# A nanobody against an HxlR-type helix-turn-helix protein

The target is an HTH hxlR-type domain-containing protein from Bacteroidota, and the sequence used may be one domain of it. Its site combines two helical stretches, a short loop and neighboring strands.

Target sequence: MESKNDKNEFKSLACIQSLKAIEDALHVLGGKWKLRIVVGIASGYNRFNELQKAVEGISARVLSNELEDLETNGVIVRKVEAEATPVIVSYEPTEYANTVIPIVNTLADWGKNHRNKLQNECHL

Starting nanobody (VHH): QLQLQESGPGLVKPSETLSLTCTVSGGSVSVGNYFWGWIRQPPGKGLEWIGDINAFGITDYNPSLENRVTISVDTSKNQFSLKLSSVTAADTAVYYCARLRLDGGDRRVLDVRGQGTLVTVSS

Folding the sequences together gives this model.
């Protein structure tokens, strides 16, 4: 009657740990805008107004909030060139943002393939 | 220690496509703060920026050439490439591959340049 279940091993928790890791990634990079903002900054649209135009459909308020989140999580950095005339404020990807590159490229590849699938089905 | 080496044919016939590859060593093309670009110098003239590509595959082209230019990156080979279609004698130049970085604003700054390769457009 003792040790009734102490030899039972729980199934691997690897699946639960993977789901939690995905959740953590989505907290930093998820949503409609964050990855597109990172790509825009890395593409040279690194001042607020230029970035807003490059990320079509984003409002100034939403862009400001998303930039603050990305900066807090260390994906981008805000730079101020106080000696420029006028003063230049810009955003740059951090070295940590290099880890985001394969994520974006995989998503873009999947999205291109999905679009091609829909177009071919519509043709018929 | 980062090195850029151009490769490709030195002679191209008119109306054909000029194709060059840049091999990157001592560093990776998959870095977010850099652009991978092509610059050319026609005989007796200044340098002309052709275009560049970032690690996300986003290109930016010289408006005077954009209808004829394709730049691509192959991360598995750590290379990037140039295709310039419908060439004429005016496209004869020394072609350089280059790494460019942001200049704290909206300008790209030449960071590293390859040795250059002469491409002649001739019959």

Numbering runs sequentially along each chain, with no antibody scheme. The target's helices contribute residues within V38 to S43 and A97 to N105, its loop runs from G44 to R47, and its strands supply E81, I88, S90, E92 and P93. The nanobody's CDR1 and CDR2 mainly face the helices, while CDR3 faces the loop and strands.

All structures and outcomes here are computer predictions, and none has been measured. Each round ranks a variant of the nanobody against the working design, the best one so far.

## The CDRs along the helices and their borders

Round 1 combines N54D in CDR2 with R108L in CDR3. N54 hydrogen-bonds to target S43 and the backbone of target A42, and R108 to the backbone of target S43. The variant ranks far worse and cannot be placed reliably on the target. Neither new side chain normally donates a hydrogen bond, which may matter, but their effects cannot be separated.

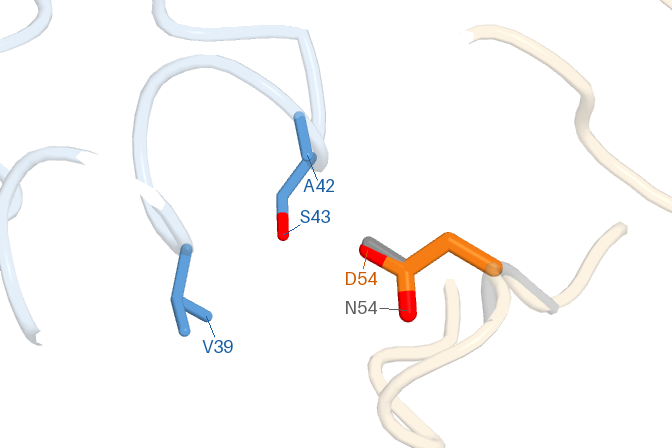
N54D laid onto the working design's pose, with the old side chain gray, the new one orange and target V39, A42 and S43 blue. Throughout, dashed lines are the polar contacts of just the one model drawn; a bond that most other predictions lack is treated as absent in the text.

Round 2 makes F35Q in CDR1 and F56L in CDR2. F35 rests against target A42 and S43, and F56 against target V39, A42, I101 and V104. Predicted affinity decreases sharply, and the binding mode becomes uncertain. Removing two aromatic rings plausibly leaves this largely nonpolar surface poorly covered.

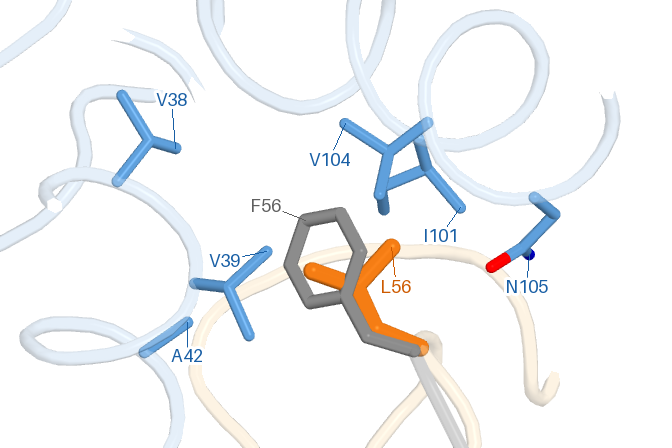
F56L overlaid on the earlier pose, among target V39, A42, I101 and V104.

Round 3 changes CDR1 with V31L and N33G. V31 only grazes target N98 and I101, and N33 just reaches target P93. The calculation strongly disfavors the pair and yields no dependable complex. Such light contacts do not explain so large an effect.

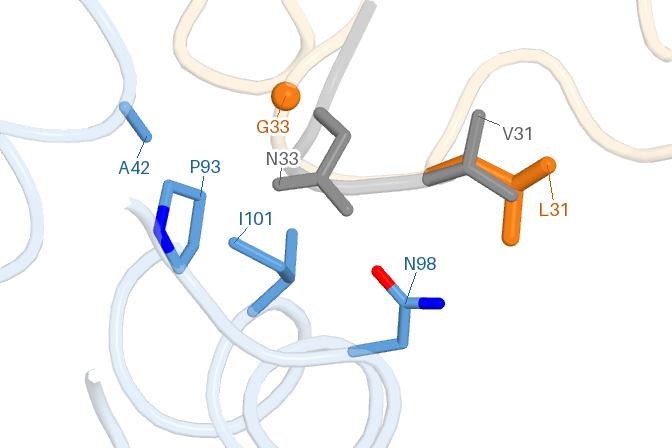
V31L and N33G near target P93, N98 and I101.

Round 4 pairs I58L in CDR2 with G105E in CDR3. I58 lies against target V39, and the G105 backbone hydrogen-bonds to target N46. The substitutions are predicted to be very damaging, leaving no trustworthy structure. Glutamate may restrict a turn that glycine allows, though the reshaped side chain at 58 could also contribute.

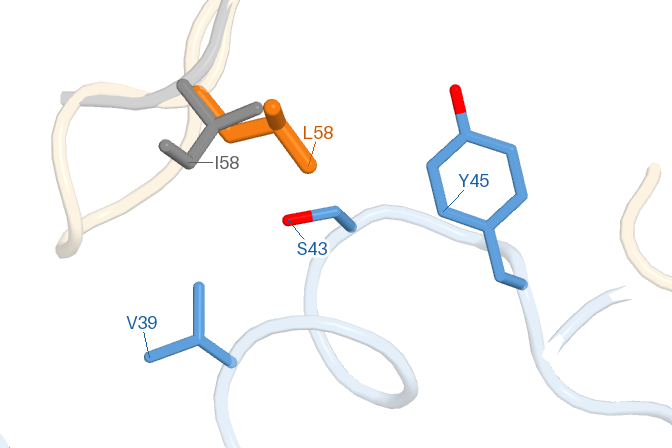
I58L placed on the earlier pose, beside target V39, S43 and Y45.

Round 5 tests S30H, at a CDR1 serine that brushes target I101. This variant ranks far worse, with its placement unresolved. Histidine may be too bulky here or may alter the loop's shape, but the contacts offer no clear cause.

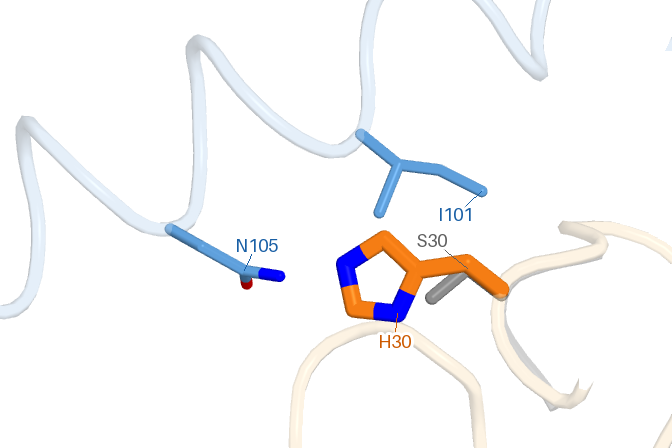
S30H near target I101 and N105.

Round 6 makes F56K, replacing the ring that sits among target V39, A42, I101 and V104. It is predicted to destabilize the complex greatly, and no convincing arrangement emerges. The likely reason is that lysine loses aromatic packing and brings a charge into a hydrophobic patch, where little compensates for the water it must shed.

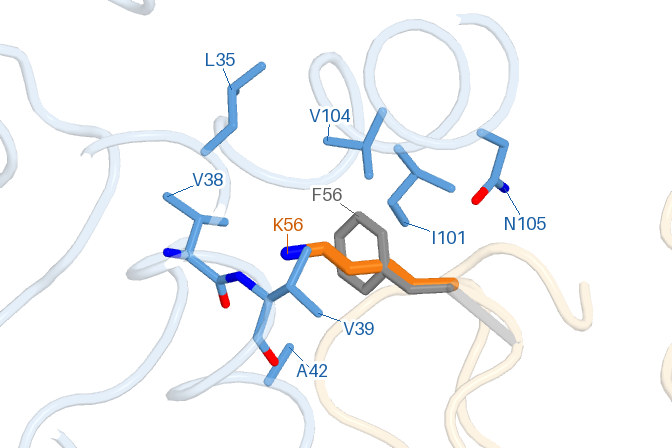
F56K superimposed on the earlier pose, facing target V39, A42, I101 and V104.

Round 7 joins V31P with G104A in CDR3. V31 lightly touches target N98 and I101, while the G104 backbone hydrogen-bonds to target S90. The pair is heavily disfavored by the calculation, and its contacts cannot be read with confidence. Both substitutions narrow the available backbone angles, so either loop might be distorted.

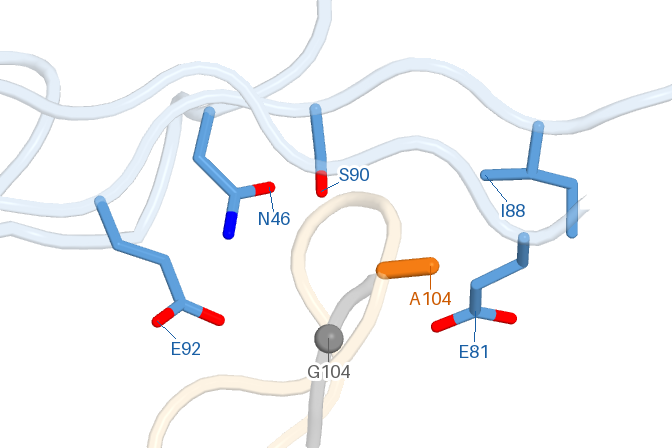
G104A amid target N46, E81, I88 and S90.

Round 8 introduces F56Y and, in CDR3, D103T. F56 occupies the hydrophobic patch between the target's helices, and D103 makes marginal contact with target E81. Predicted affinity decreases steeply, with no reliable pose to inspect. Burying tyrosine's hydroxyl could be costly, although D103T may share responsibility.

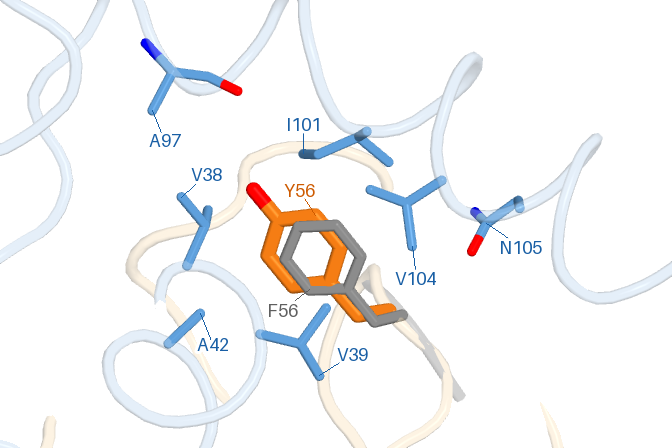
F56Y laid over the earlier pose, with target V39, A42, I101 and V104.

Round 9 combines V31L with I58S. V31 skims target N98 and I101, and I58 leans on target V39. The variant ranks far worse and has no well-defined position on the target, so the starting sequence remains the working design. Serine probably gives up nonpolar contact, but V31L, shared with round 3, is also a possible cause.

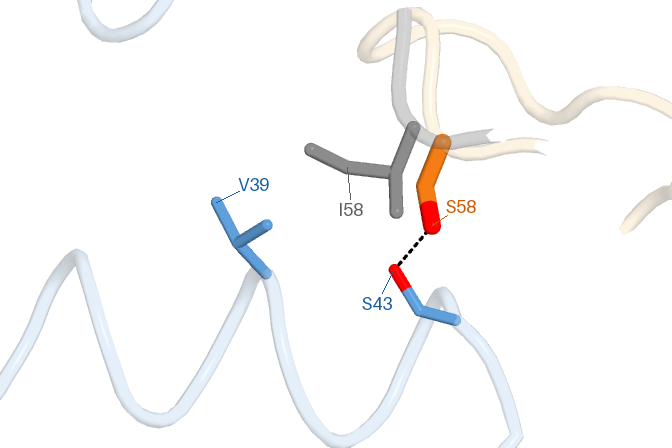
I58S beside target V39 and S43.

## The target loop and the adjoining helix

Round 10 changes CDR3 with D103I and D106G. D103 scarcely reaches target E81, and D106 sits close to the like charge of target E50. Predicted affinity increases greatly, and both substitutions enter the working design. The backbones of I103 and G106 now hydrogen-bond to target N46, and binder L102 takes over from binder F35 against target A42. Removing negative charge near the target's glutamates probably relieves repulsion and lets CDR3 settle against the loop, though neither substitution can be credited alone.

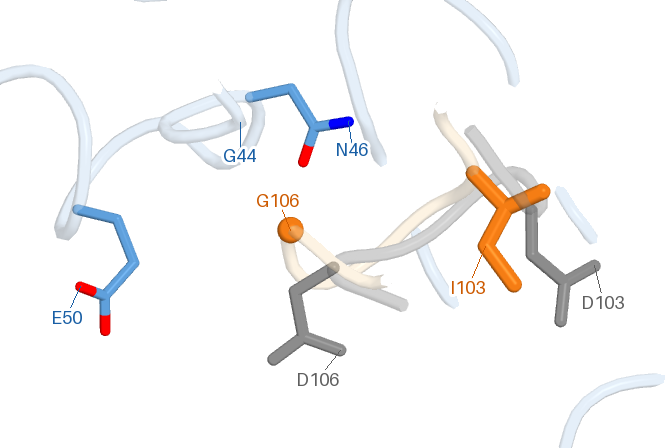
D103I and D106G with target G44, N46 and E50.

Round 11 makes F35Y and I58P. At this stage F35 contacts target S43, and I58 contacts target V39. The variant ranks worse and is set aside. Y35 hydrogen-bonds to the backbone of target A42, P58 meets target S43, and binder F56 shifts from target V39 toward V38 and V100. Binder N54 loses its bond to target S43, and binder L102 leaves target A42, so the rearrangement seems to cost more than it supplies.

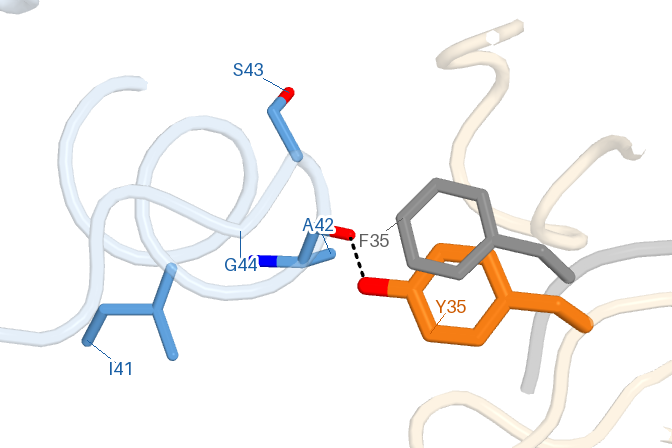
F35Y next to target I41, A42, S43 and G44.

Round 12 pairs G32M in CDR1 with F56S. The G32 backbone hydrogen-bonds to target N98, and F56 covers target V39, A42, I101 and V104. Together they are predicted to be severely damaging, and no credible complex results. Serine is probably too small and polar for the patch, a reading consistent with the other replacements of F56.

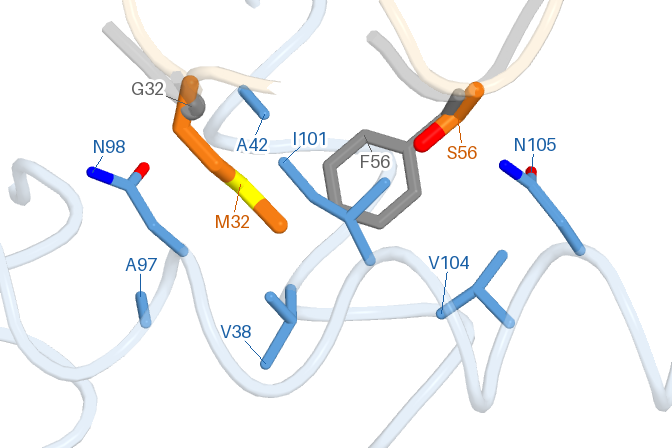
G32M and F56S among target V38, A42, N98, I101 and V104.

## The strands and the edges of the loop

Round 13 alters CDR3 with L102F and G104N. L102 rests on target A42 and G44, while G104 has only glancing contact with target N46, E81, I88 and S90. The calculation disfavors the pair. F102 reaches target A42, E92 and P93, and N104 hydrogen-bonds to target E81 and S90 while lying against E81 and I88. However, binder I103 loses its backbone bond to target N46, suggesting that the larger side chains gain the strands at the expense of the fit to the loop.

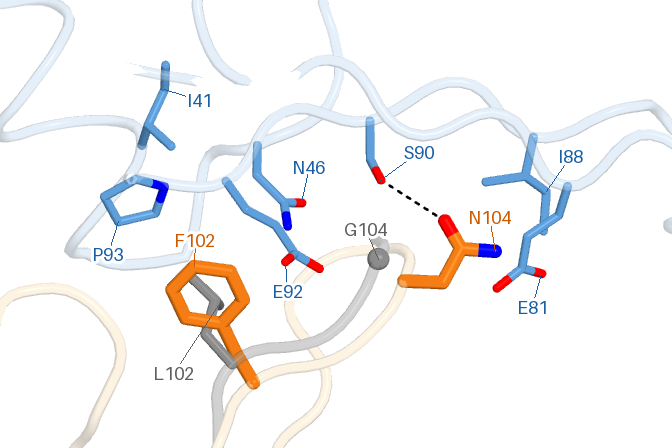
L102F and G104N with target N46, E81, I88, S90, E92 and P93.

Round 14 tests I58Y, at the CDR2 isoleucine that contacts target V39. The substitution is predicted to stabilize the complex and is carried forward. Y58 lies against target S43 and Y45 and hydrogen-bonds to the latter. Tyrosine likely suits this border of the hydrophobic patch because it offers both a broad ring and a polar tip.

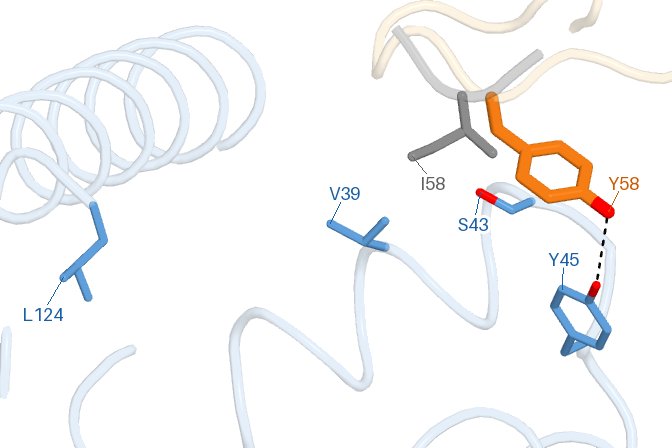
I58Y near target V39, S43 and Y45.

Round 15 combines Y58N with G105S. Y58 engages target S43 and Y45, and the G105 backbone bonds to target N46. Predicted affinity decreases, and the working design stays as it is. N58 hydrogen-bonds to target S43 but no longer engages target Y45, while S105 merely brushes target N46 and R47. Either the missing ring or the lost backbone bond could account for the decline.

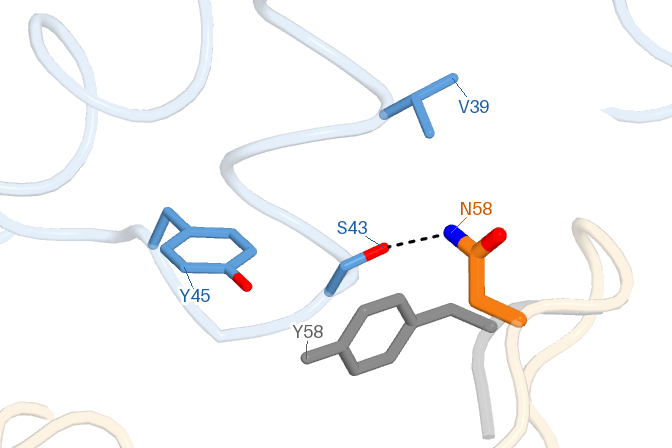
Y58N beside target V39, S43 and Y45.

Round 16 makes S30G and G106S. S30 sits at the fringe of target N98 and I101, and the G106 backbone bonds to target N46. This variant ranks far worse, and its geometry is too uncertain to interpret. Position 106 may need glycine's backbone freedom, or CDR1 may depend on its serine, as round 5 also suggests.

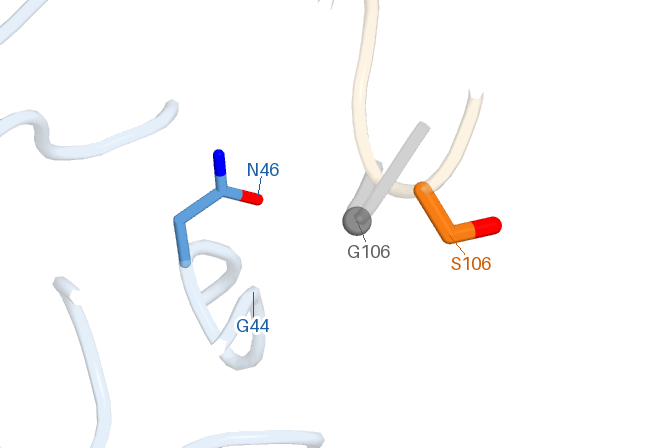
G106S with target G44 and N46.

## The surface between the helices

Round 17 introduces V31W and G32W. V31 now rests against target N98, to which the G32 backbone hydrogen-bonds. The pair is predicted to destabilize the complex substantially. Both contacts persist, and W32 adds packing against target V38, V100, I101 and V104. Yet binder A55 and F56 both lose target I101, and A55 loses its backbone bond to target N105. The added bulk in CDR1 appears to crowd CDR2 off part of the helix.

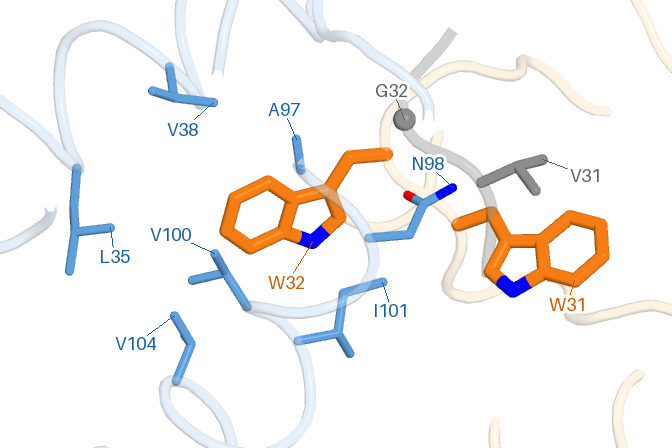
V31W and G32W against target V38, N98, V100, I101 and V104.

Round 18 pairs G32M with A55L in CDR2. G32 bonds through its backbone to target N98, while A55 touches target I101 and makes a backbone bond to target N105. The combination is predicted to be advantageous and becomes the working design. M32 keeps the backbone bond and nestles among target V38, A42, P93, A97 and I101. L55 retains target I101 without the bond to N105, and binder N33 gains a hydrogen bond to the backbone of target P93. Binder V31 and F56 give up their packing against target N98 and I101, respectively.

Flexible methionine plausibly fills space that glycine leaves empty, although its contribution is not isolated from that of A55L. Its presence here also points to F56S as the likelier problem in round 12.

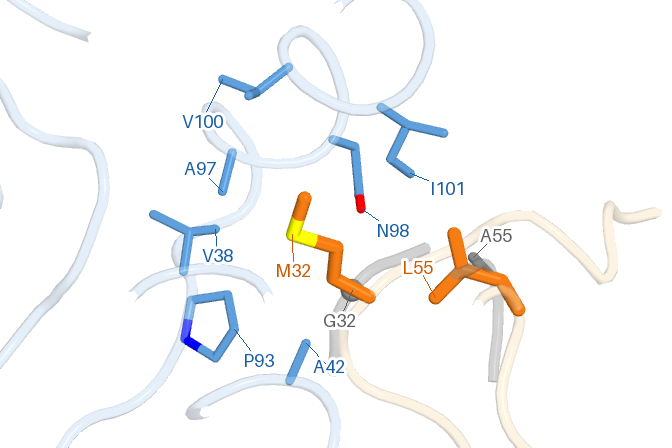
G32M and A55L with target V38, A42, P93, A97, N98 and I101.

## What the target asks of a binder

The best design of the series carries G32M, A55L, I58Y, D103I and D106G. It ranks far better than the start, and its interface is predicted with confidence.

Final nanobody: QLQLQESGPGLVKPSETLSLTCTVSGGSVSVMNYFWGWIRQPPGKGLEWIGDINLFGYTDYNPSLENRVTISVDTSKNQFSLKLSSVTAADTAVYYCARLRLIGGGRRVLDVRGQGTLVTVSS

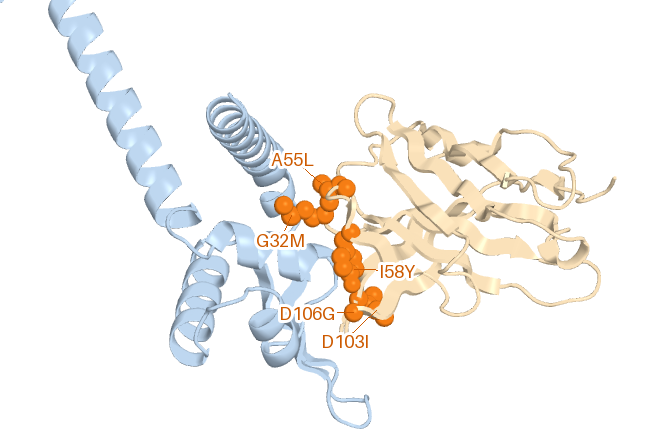
The whole final complex, with the target pale blue, the binder pale orange and the side chains that differ from the start as orange spheres.

On the target's helices, the predictions favor fitted hydrophobic side chains: binder M32 between the helices, L55 on target I101, and F56 on target V39 and V104. Every variant lacking F56 ranks far worse, although only lysine is tested alone. At the border of this patch, they favor tyrosine at binder position 58, against target S43 and Y45, and the best design keeps N54 as a hydrogen-bond partner for target A42 and S43. It also retains binder S30, V31, N33 and F35.

At the target's loop, the predictions favor a less acidic, glycine-rich CDR3. The backbones of binder I103, G105 and G106 hydrogen-bond to target N46, binder L102 covers target A42 and G44, and binder R107 forms a salt bridge with target E81.

The calculations argue against lysine at binder position 56 and histidine at 30. With less certainty, because the substitutions come in pairs, they also argue against an acidic side chain near target E50, adjacent tryptophans at binder positions 31 and 32, and larger residues in place of the CDR3 glycines. Across the series, they favor filling the nonpolar surface of the helices while keeping the CDR3 backbone close to target N46.